The target is a DUF4440 domain-containing protein from an unclassified Pseudonocardia.

Target sequence: MVMNPTLADPSPGAALIHALAGADRDAARGLLAPDLVFRALLPPLVVELDDRERVLDLLAGWFPPGGVEELEEVGSGTVLDRHRVSYRVRWHDAAGDRFVFEQQAYYDVGDAGITWMHLLCTGHRSLPEKGER

Starting antibody Fv, numbered sequentially along each chain: VH: QVQLQQSGADLVRPGASVKLSCTASGFFYWENFIHWVKQRPEQGLEWIGRINLDYGRTKYAPKFQDKATLTADTSSNTAYLQLSSLTSEDTAVYYCGRPYYDNSWGQGTTLTVSS VL: DIVMTQSQKLMSTSVGDRVSITCKASQIVRSKLAWYQQKPGQSPKPLIYLGFLRLTGVPDRFTGSGSGTDFTLTINNVQSDDLADYFCLQDFSIPLTFGAGTKLELK

Predicted starting complex, target first:
């Protein structure tokens, strides 16, 4: 598979998303500062966390092991002095139902990893089975 | 904010079939599953299955595979639960719902199966 | 099927108390666990999902904790309006399964 050139030398945000998509919690943990400040806007609620393990629980909950079909990095870069990453994930659950979601995140990086992150999530949308219109 | 309106209470005889309805209104921001759940006092809550309103795909709990049939009318955003070969064990309150993020539940439909 | 066990069927408490209701999964559910409240004649009302996240409008005296197989719903400073049945639900695998519930009542 040919990788996106931005993924061949990934930013900390892109590396985090690849680690989560690969179910590599240890790699994902290493990219987050232990006491990062985290906020997410999810369809049902706003989440604020300052515990790396709770952030990992939240993020990993959207990436079932072995179910990711496609990870697409939609964009990355900076806005002023903030890093950003956006991505779209197509996945299936154990029952074979398929879904897609998209997230965007702004983040800061310090010596211990990502120290600040604000994330927006579209929620999950159902997809047809492969081969259906 | 999705709202779910269920059909009214029903009294039916053993051996018959019944079709319960659940109509969704409002705006869906994520996947369009409607789940069905059976509740009896001594048996608690039992998941019957789910149906995707956009594609009609269904999944059933094994216990209900031969009892329940889930269908949908996508033009009216209505899900249906058909129960066949009714017995007294089918007397229960039936809920349609979206048990996780959306948190929409219908008001419940009481089904009584009696001679 | 994943069995969800709530070992306490009934708990008696007083207003102002702290109560902990437990739920144990027969296998790891990776925090795909929700807590529901249900009062007589009413539809289930969700409180917590992913084991720890409160839904909008749920008072902060309700907290969820645990992971893997062992989960706890804690109600601090119990109010009379909190008297209800409480049950867990796993959405890690089909079929979705519920705990049998814990009824919280006043002494």
């Amino acid at each position: 598979m040919v990788m996106n050139p931005t993924l061949a030398d990934p930013s900390p945000g892109a590396a985090l998303i690849h680690a989560l998509a690969g179910a590599d919690r240890d790699a994902a943990r290493g990219l987050l500062a232990p006491d990062l400040v985290f906020r997410a806007l999810l369809p049902p609620l706003v989440v604020e966390l300052d515990d790396r393990e709770r952030v990992l629980d939240l993020l990993a909950g959207w990436f079932p092991p072995g179910g990711v079909e496609e990870l697409e990095e939609v964009g990355s870069g900076t806005v002023l002095d903030r890093h950003r990453v956006s991505y779209r994930v197509r996945w299936h659950d154990a029952a074979g139902d398929r879904f897609v979601f998209e997230q965007q995140a702004y983040y800061d990086v310090g010596d211990a990893g990502i120290t600040w992150m604000h994330l927006l999530c579209t929620g999950h949308r159902s997809l047809p089975e492969k081969g259906e219109r | 904010q999705v709202q779910l309106q269920q059909s009214g209470a029903d009294l039916v005889r053993p051996g018959a079939s019944v079709k319960l309805s659940c109509t969704a209104s409002g705006f869906f921001y994520w996947e369009n599953f409607i789940h069905w759940v059976k509740q009896r006092p001594e048996q608690g809550l039992e998941w019957i299955g789910r149906i995707n309103l956009d594609y009609g795909r269904t999944k059933y709990a094994p216990k209900f595979q031969d009892k329940a049939t889930l269908t949908a009318d996508t033009s009216s955003n209505t899900a249906y639960l058909q129960l066949s070969s009714l017995t007294s064990e089918d007397t229960a309150v039936y809920y349609c719902g979206r048990p996780y993020y959306d948190n929409s539940w219908g008001q419940g439909t009481t089904l009584t199966v009696s001679s | 099927d994943i069995v969800m066990t709530q070992s306490q069927k009934l708990m008696s408490t007083s207003v102002g108390d702290r109560v902990s209701i437990t739920c144990k999964a027969s296998q790891i559910v990776r925090s795909k666990l929700a807590w529901y409240q249900q009062k007589p004649g009413q539809s289930p009302k969700p409180l917590i999902y992913l084991g720890f996240l409160r839904l909008t409008g749920v008072p902060d005296r309700f907290t969820g904790s645990g992971s893997g197989t062992d989960f706890t719903l804690t109600i601090n400073n119990v109010q009379s309006d909190d008297l209800a049945d409480y049950f867990c639900l796993q959405d890690f695998s089909i079929p979705l399964t519920f705990g049998a519930g814990t009824k919280l009542e006043l002494k």

All structures and binding outcomes described here are computed predictions, not measurements.

## Design 1: VH Y55H/Y101V

VH Y55H/Y101V greatly worsens predicted binding. In the starting baseline, VH Y55 lies against target S126, L127 and P128, while VH Y101 grazes target P44 and W62. Smaller side chains may sacrifice this packing, but the variant cannot be placed reliably, and neither replacement can be blamed alone.

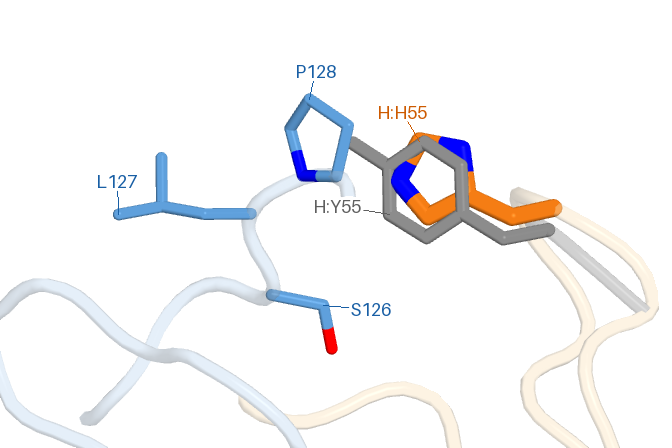
VH Y55H beside target S126, L127 and P128, with the old side chain gray, the new one orange and target residues blue. Only one of the repeated predictions is pictured each time, with dashes for its possible hydrogen bonds; a bond that most other predictions lack is treated as absent in the text.

## Design 2: VL Y49N

The VL Y49N variant is predicted to associate about as readily as the baseline. The framework tyrosine touches target L45, whereas asparagine finds no lasting partner, suggesting that this contact is dispensable. The baseline keeps tyrosine.

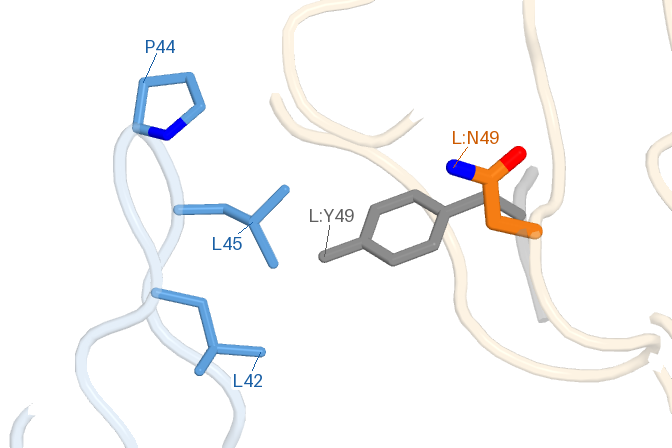
VL Y49N with target L42, P44 and L45.

## Design 3: VL K32R

With VL K32R, the design is expected to outperform the baseline, and replaces it. Both side chains touch target G61 and hydrogen-bond to its backbone, so the benefit may come from their neighbors. VL R30 trades packing against target P65 for a hydrogen bond to the target F63 backbone, and VL F92 takes over the proline contact.

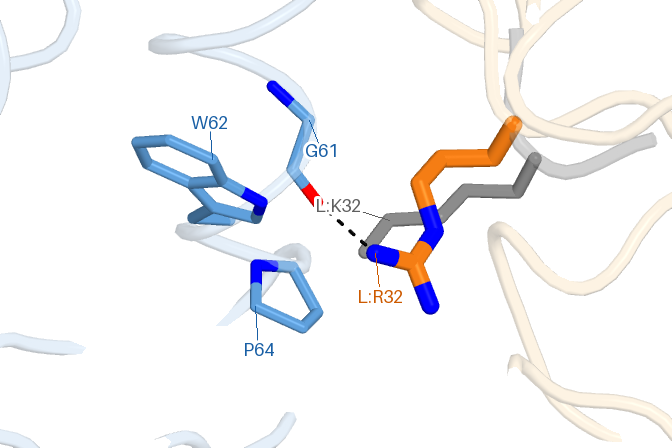
VL K32R with target G61, W62 and P64.

## Design 4: VL S31V

For VL S31V, the computed verdict is improved binding, and valine is kept. Serine hydrogen-bonds to target D57 and rests against it; valine retains only the packing. Its branched side chain may fit this helix surface better. VH E31 also gains a hydrogen bond to target H124.

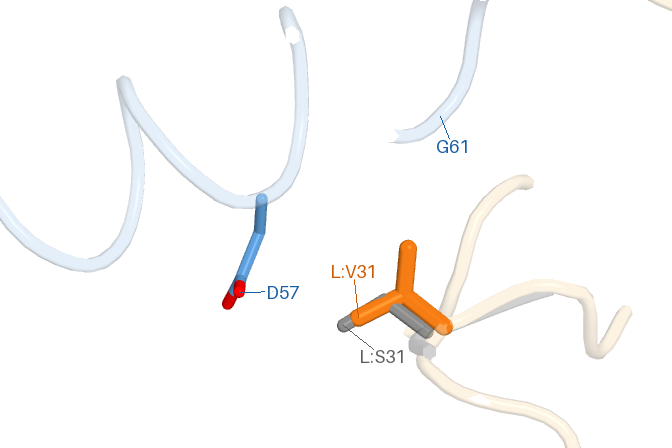
VL S31V with target D57 and G61.

## Design 5: VH Y29V/F33N

For VH Y29V/F33N, the modelled interface binds far worse, so the baseline stands. Valine preserves the contact with target P43, but asparagine scarcely reaches target D97, where phenylalanine packs. Hydrogen bonds from VH W30 to target P43 and from VH E31 to target H124 also disappear. Either aromatic ring may help support CDR-H1.

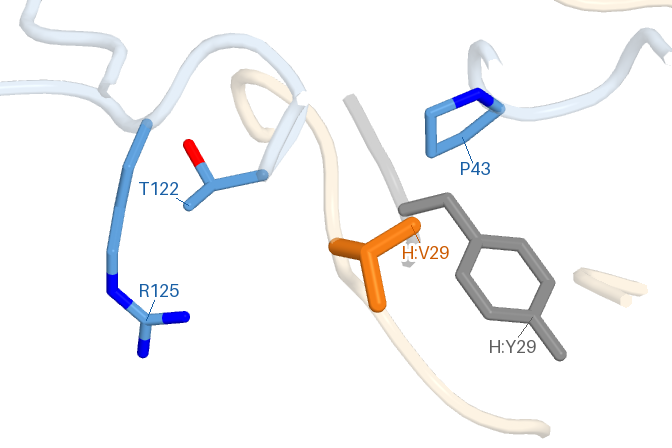
VH Y29V with target P43, T122 and R125.

## Design 6: VH F33L and VL L55E

Combining VH F33L with VL L55E sharply weakens predicted binding, and both are dropped. VH L33 touches target F99 but loses D97. VL E55 gives up the contact with target L45, a nonpolar partner poorly suited to a carboxylate. Either loss could be responsible.

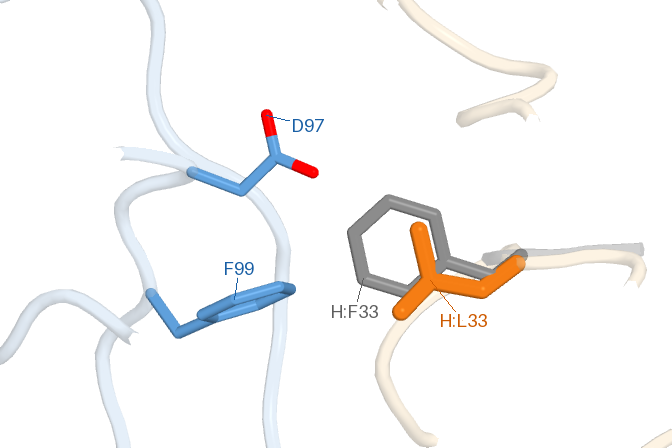
VH F33L with target D97 and F99.

## Design 7: VH Y100K

The VH Y100K variant is predicted to associate less readily than the baseline and is set aside. Neither tyrosine nor lysine holds a persistent target contact here, so the contacts do not explain the decline.

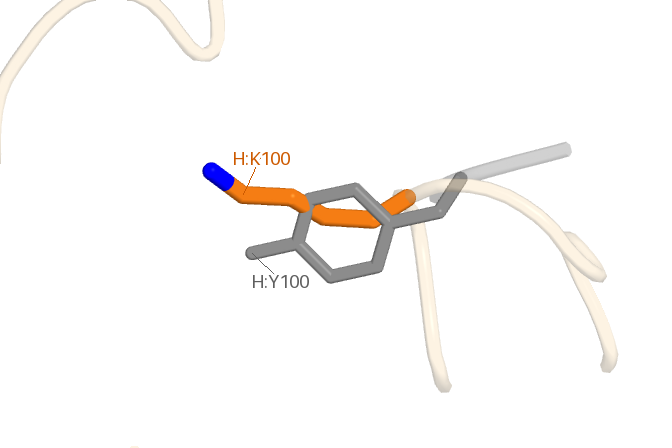
VH Y100K, with no target residue near enough to draw.

## Design 8: VL R30W

If VL R30W is made, the baseline is expected to remain the better binder. Tryptophan loses arginine's hydrogen bond to the target F63 backbone and settles against target P65, which VL F92 relinquishes. The design appears to surrender a polar bond for packing it already has.

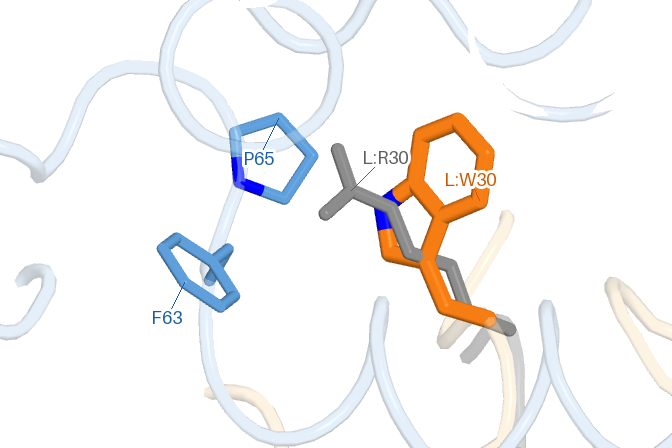
VL R30W with target F63 and P65.

## Design 9: VH F27H/P99I

The computed verdict on VH F27H/P99I is improved binding, and both replacements enter the baseline. VH F27 only brushes target R125, and histidine makes no stable contact; nor does either residue at VH position 99. VL I94 even loses its contact with target A95. The contacts leave the gain unexplained, though altered loop shape is possible.

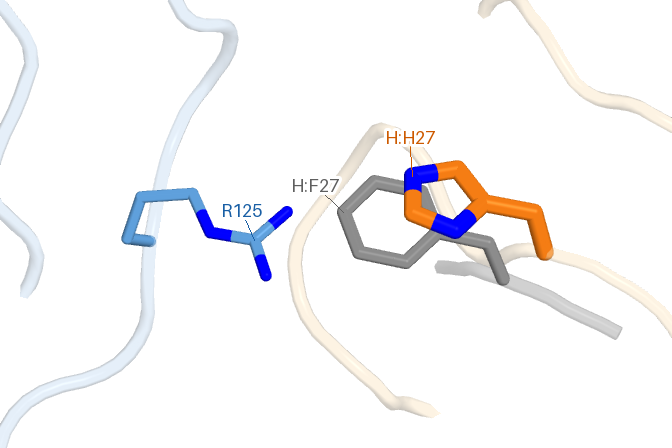
VH F27H with target R125.

## Design 10: VH Y100K and VL L53I

With VH Y100K and VL L53I, the modelled interface binds better, and both are carried forward. Where tyrosine now skims target G61 and H124, lysine hydrogen-bonds to H124. Isoleucine preserves leucine's hydrophobic contact with target V47, and neighboring VL F52 gains target D57. Since VH Y100K alone fares worse in Design 7, the gain may reflect isoleucine, the intervening VH F27H/P99I changing lysine's surroundings, or both.

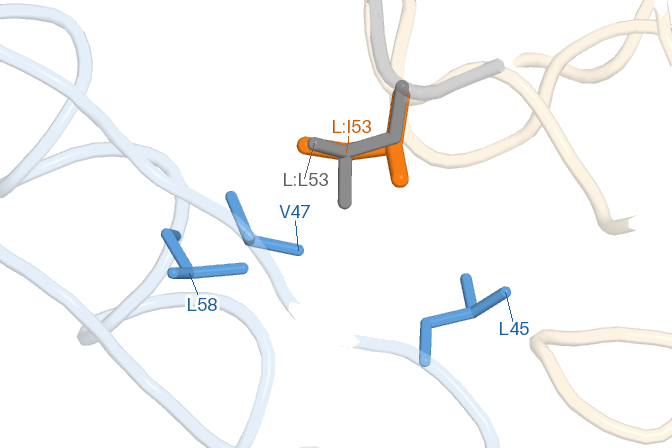
VL L53I with target L45, V47 and L58.

## Design 11: VH Y55D

VH Y55D worsens predicted binding and is not kept. Tyrosine's broad ring covers target S126, L127 and P128, while the short, charged aspartate maintains no contact. Backbone hydrogen bonds from CDR-H1 to target H124, R125 and S126 also vanish, suggesting that the ring helps hold this target loop in place.

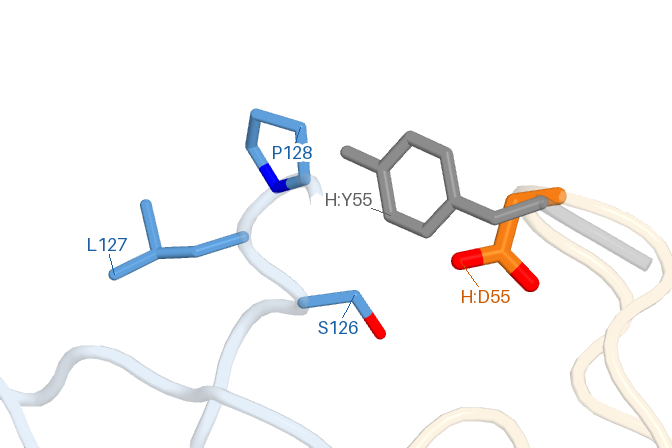
VH Y55D with target S126, L127 and P128.

## Design 12: VH D102G and VL R30H

The variant carrying VH D102G and VL R30H is predicted to associate far less readily, leaving the baseline unchanged. VH position 102 has only a glancing contact with target P44 either way. Histidine, like tryptophan earlier, exchanges the target F63 hydrogen bond for packing against P65. That loss may contribute, as may added flexibility from glycine in CDR-H3.

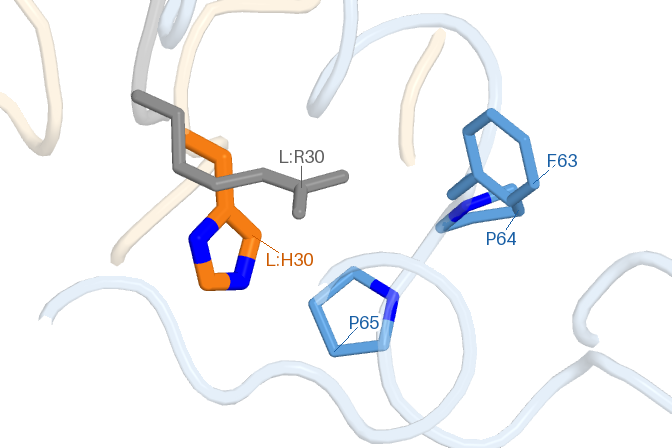
VL R30H with target F63, P64 and P65.

## Design 13: VH E31P and VL F92Y

If VH E31P and VL F92Y are introduced, the baseline is expected to stay ahead. Proline touches target F99 and H124 but loses glutamate's hydrogen bonding to H124, consistent with its lack of a backbone NH and a polar side chain. Tyrosine loses phenylalanine's contact with target P65. The two effects cannot be separated.

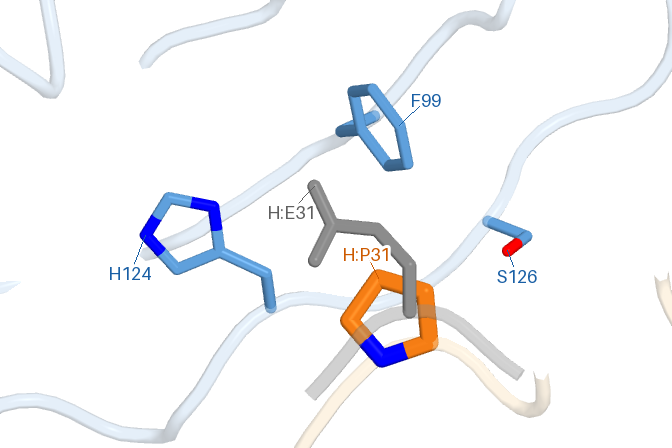
VH E31P with target F99, H124 and S126.

## Design 14: VL F52L

For VL F52L, the computed verdict is much worse binding, so phenylalanine stays. Its ring spans target L49, R54 and D57, whereas leucine reaches only R54. Hydrogen bonds from CDR-H1 to target H124 and S126 are lost too, so the ring may help seat the whole Fv.

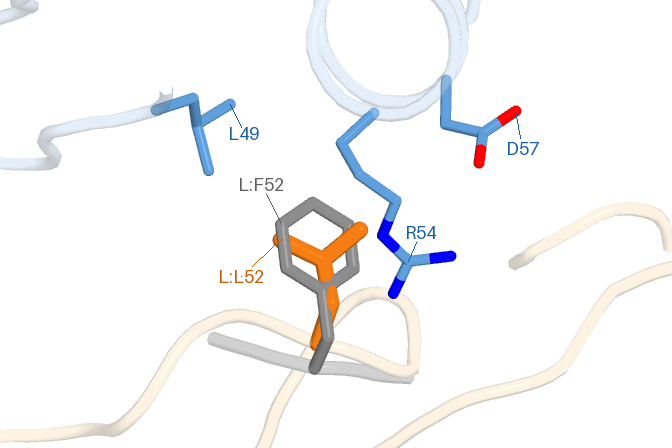
VL F52L with target L49, R54 and D57.

## What the predictions favor

The best overall is Design 10, which carries VH F27H/P99I/Y100K and VL S31V/K32R/L53I. It is predicted to bind far better than the start, with a confidently modelled interface.

Final sequence: VH: QVQLQQSGADLVRPGASVKLSCTASGHFYWENFIHWVKQRPEQGLEWIGRINLDYGRTKYAPKFQDKATLTADTSSNTAYLQLSSLTSEDTAVYYCGRIKYDNSWGQGTTLTVSS VL: DIVMTQSQKLMSTSVGDRVSITCKASQIVRVRLAWYQQKPGQSPKPLIYLGFIRLTGVPDRFTGSGSGTDFTLTINNVQSDDLADYFCLQDFSIPLTFGAGTKLELK

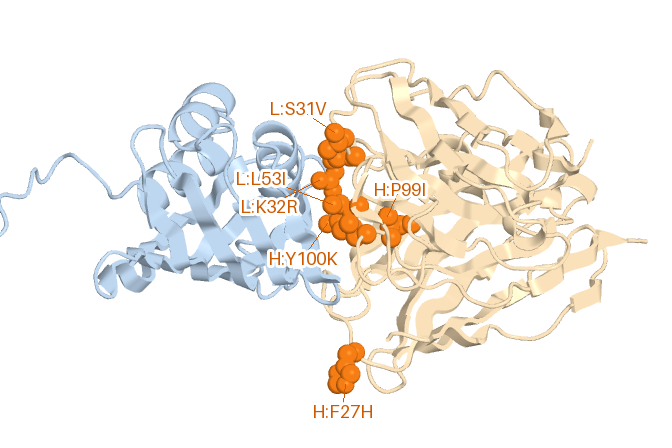
The final complex, with the target pale blue, the binder pale orange and side chains that differ from the start as orange spheres.

In VH, the predictions favor aromatic side chains at positions 29 and 30 near target P43, at 33 against target D97, and at 55 along target S126 to P128. Target H124 takes hydrogen bonds from VH E31 and, in the final background, VH K100. VH R50 and R57 supply positive charge to the acidic patch of target D93, D97 and E129, although neither arginine is tested by replacement.

In VL, they favor arginines at 30 and 32 to bond with the backbone of target F63 and G61, branched nonpolar residues at 31 and 53 against target D57 and V47, and phenylalanine at 52 across target L49, R54 and D57. They argue against shrinking the rings at VH 55 and VL 52, and possibly VH 33, and against trading hydrogen bonds to the target backbone for packing alone.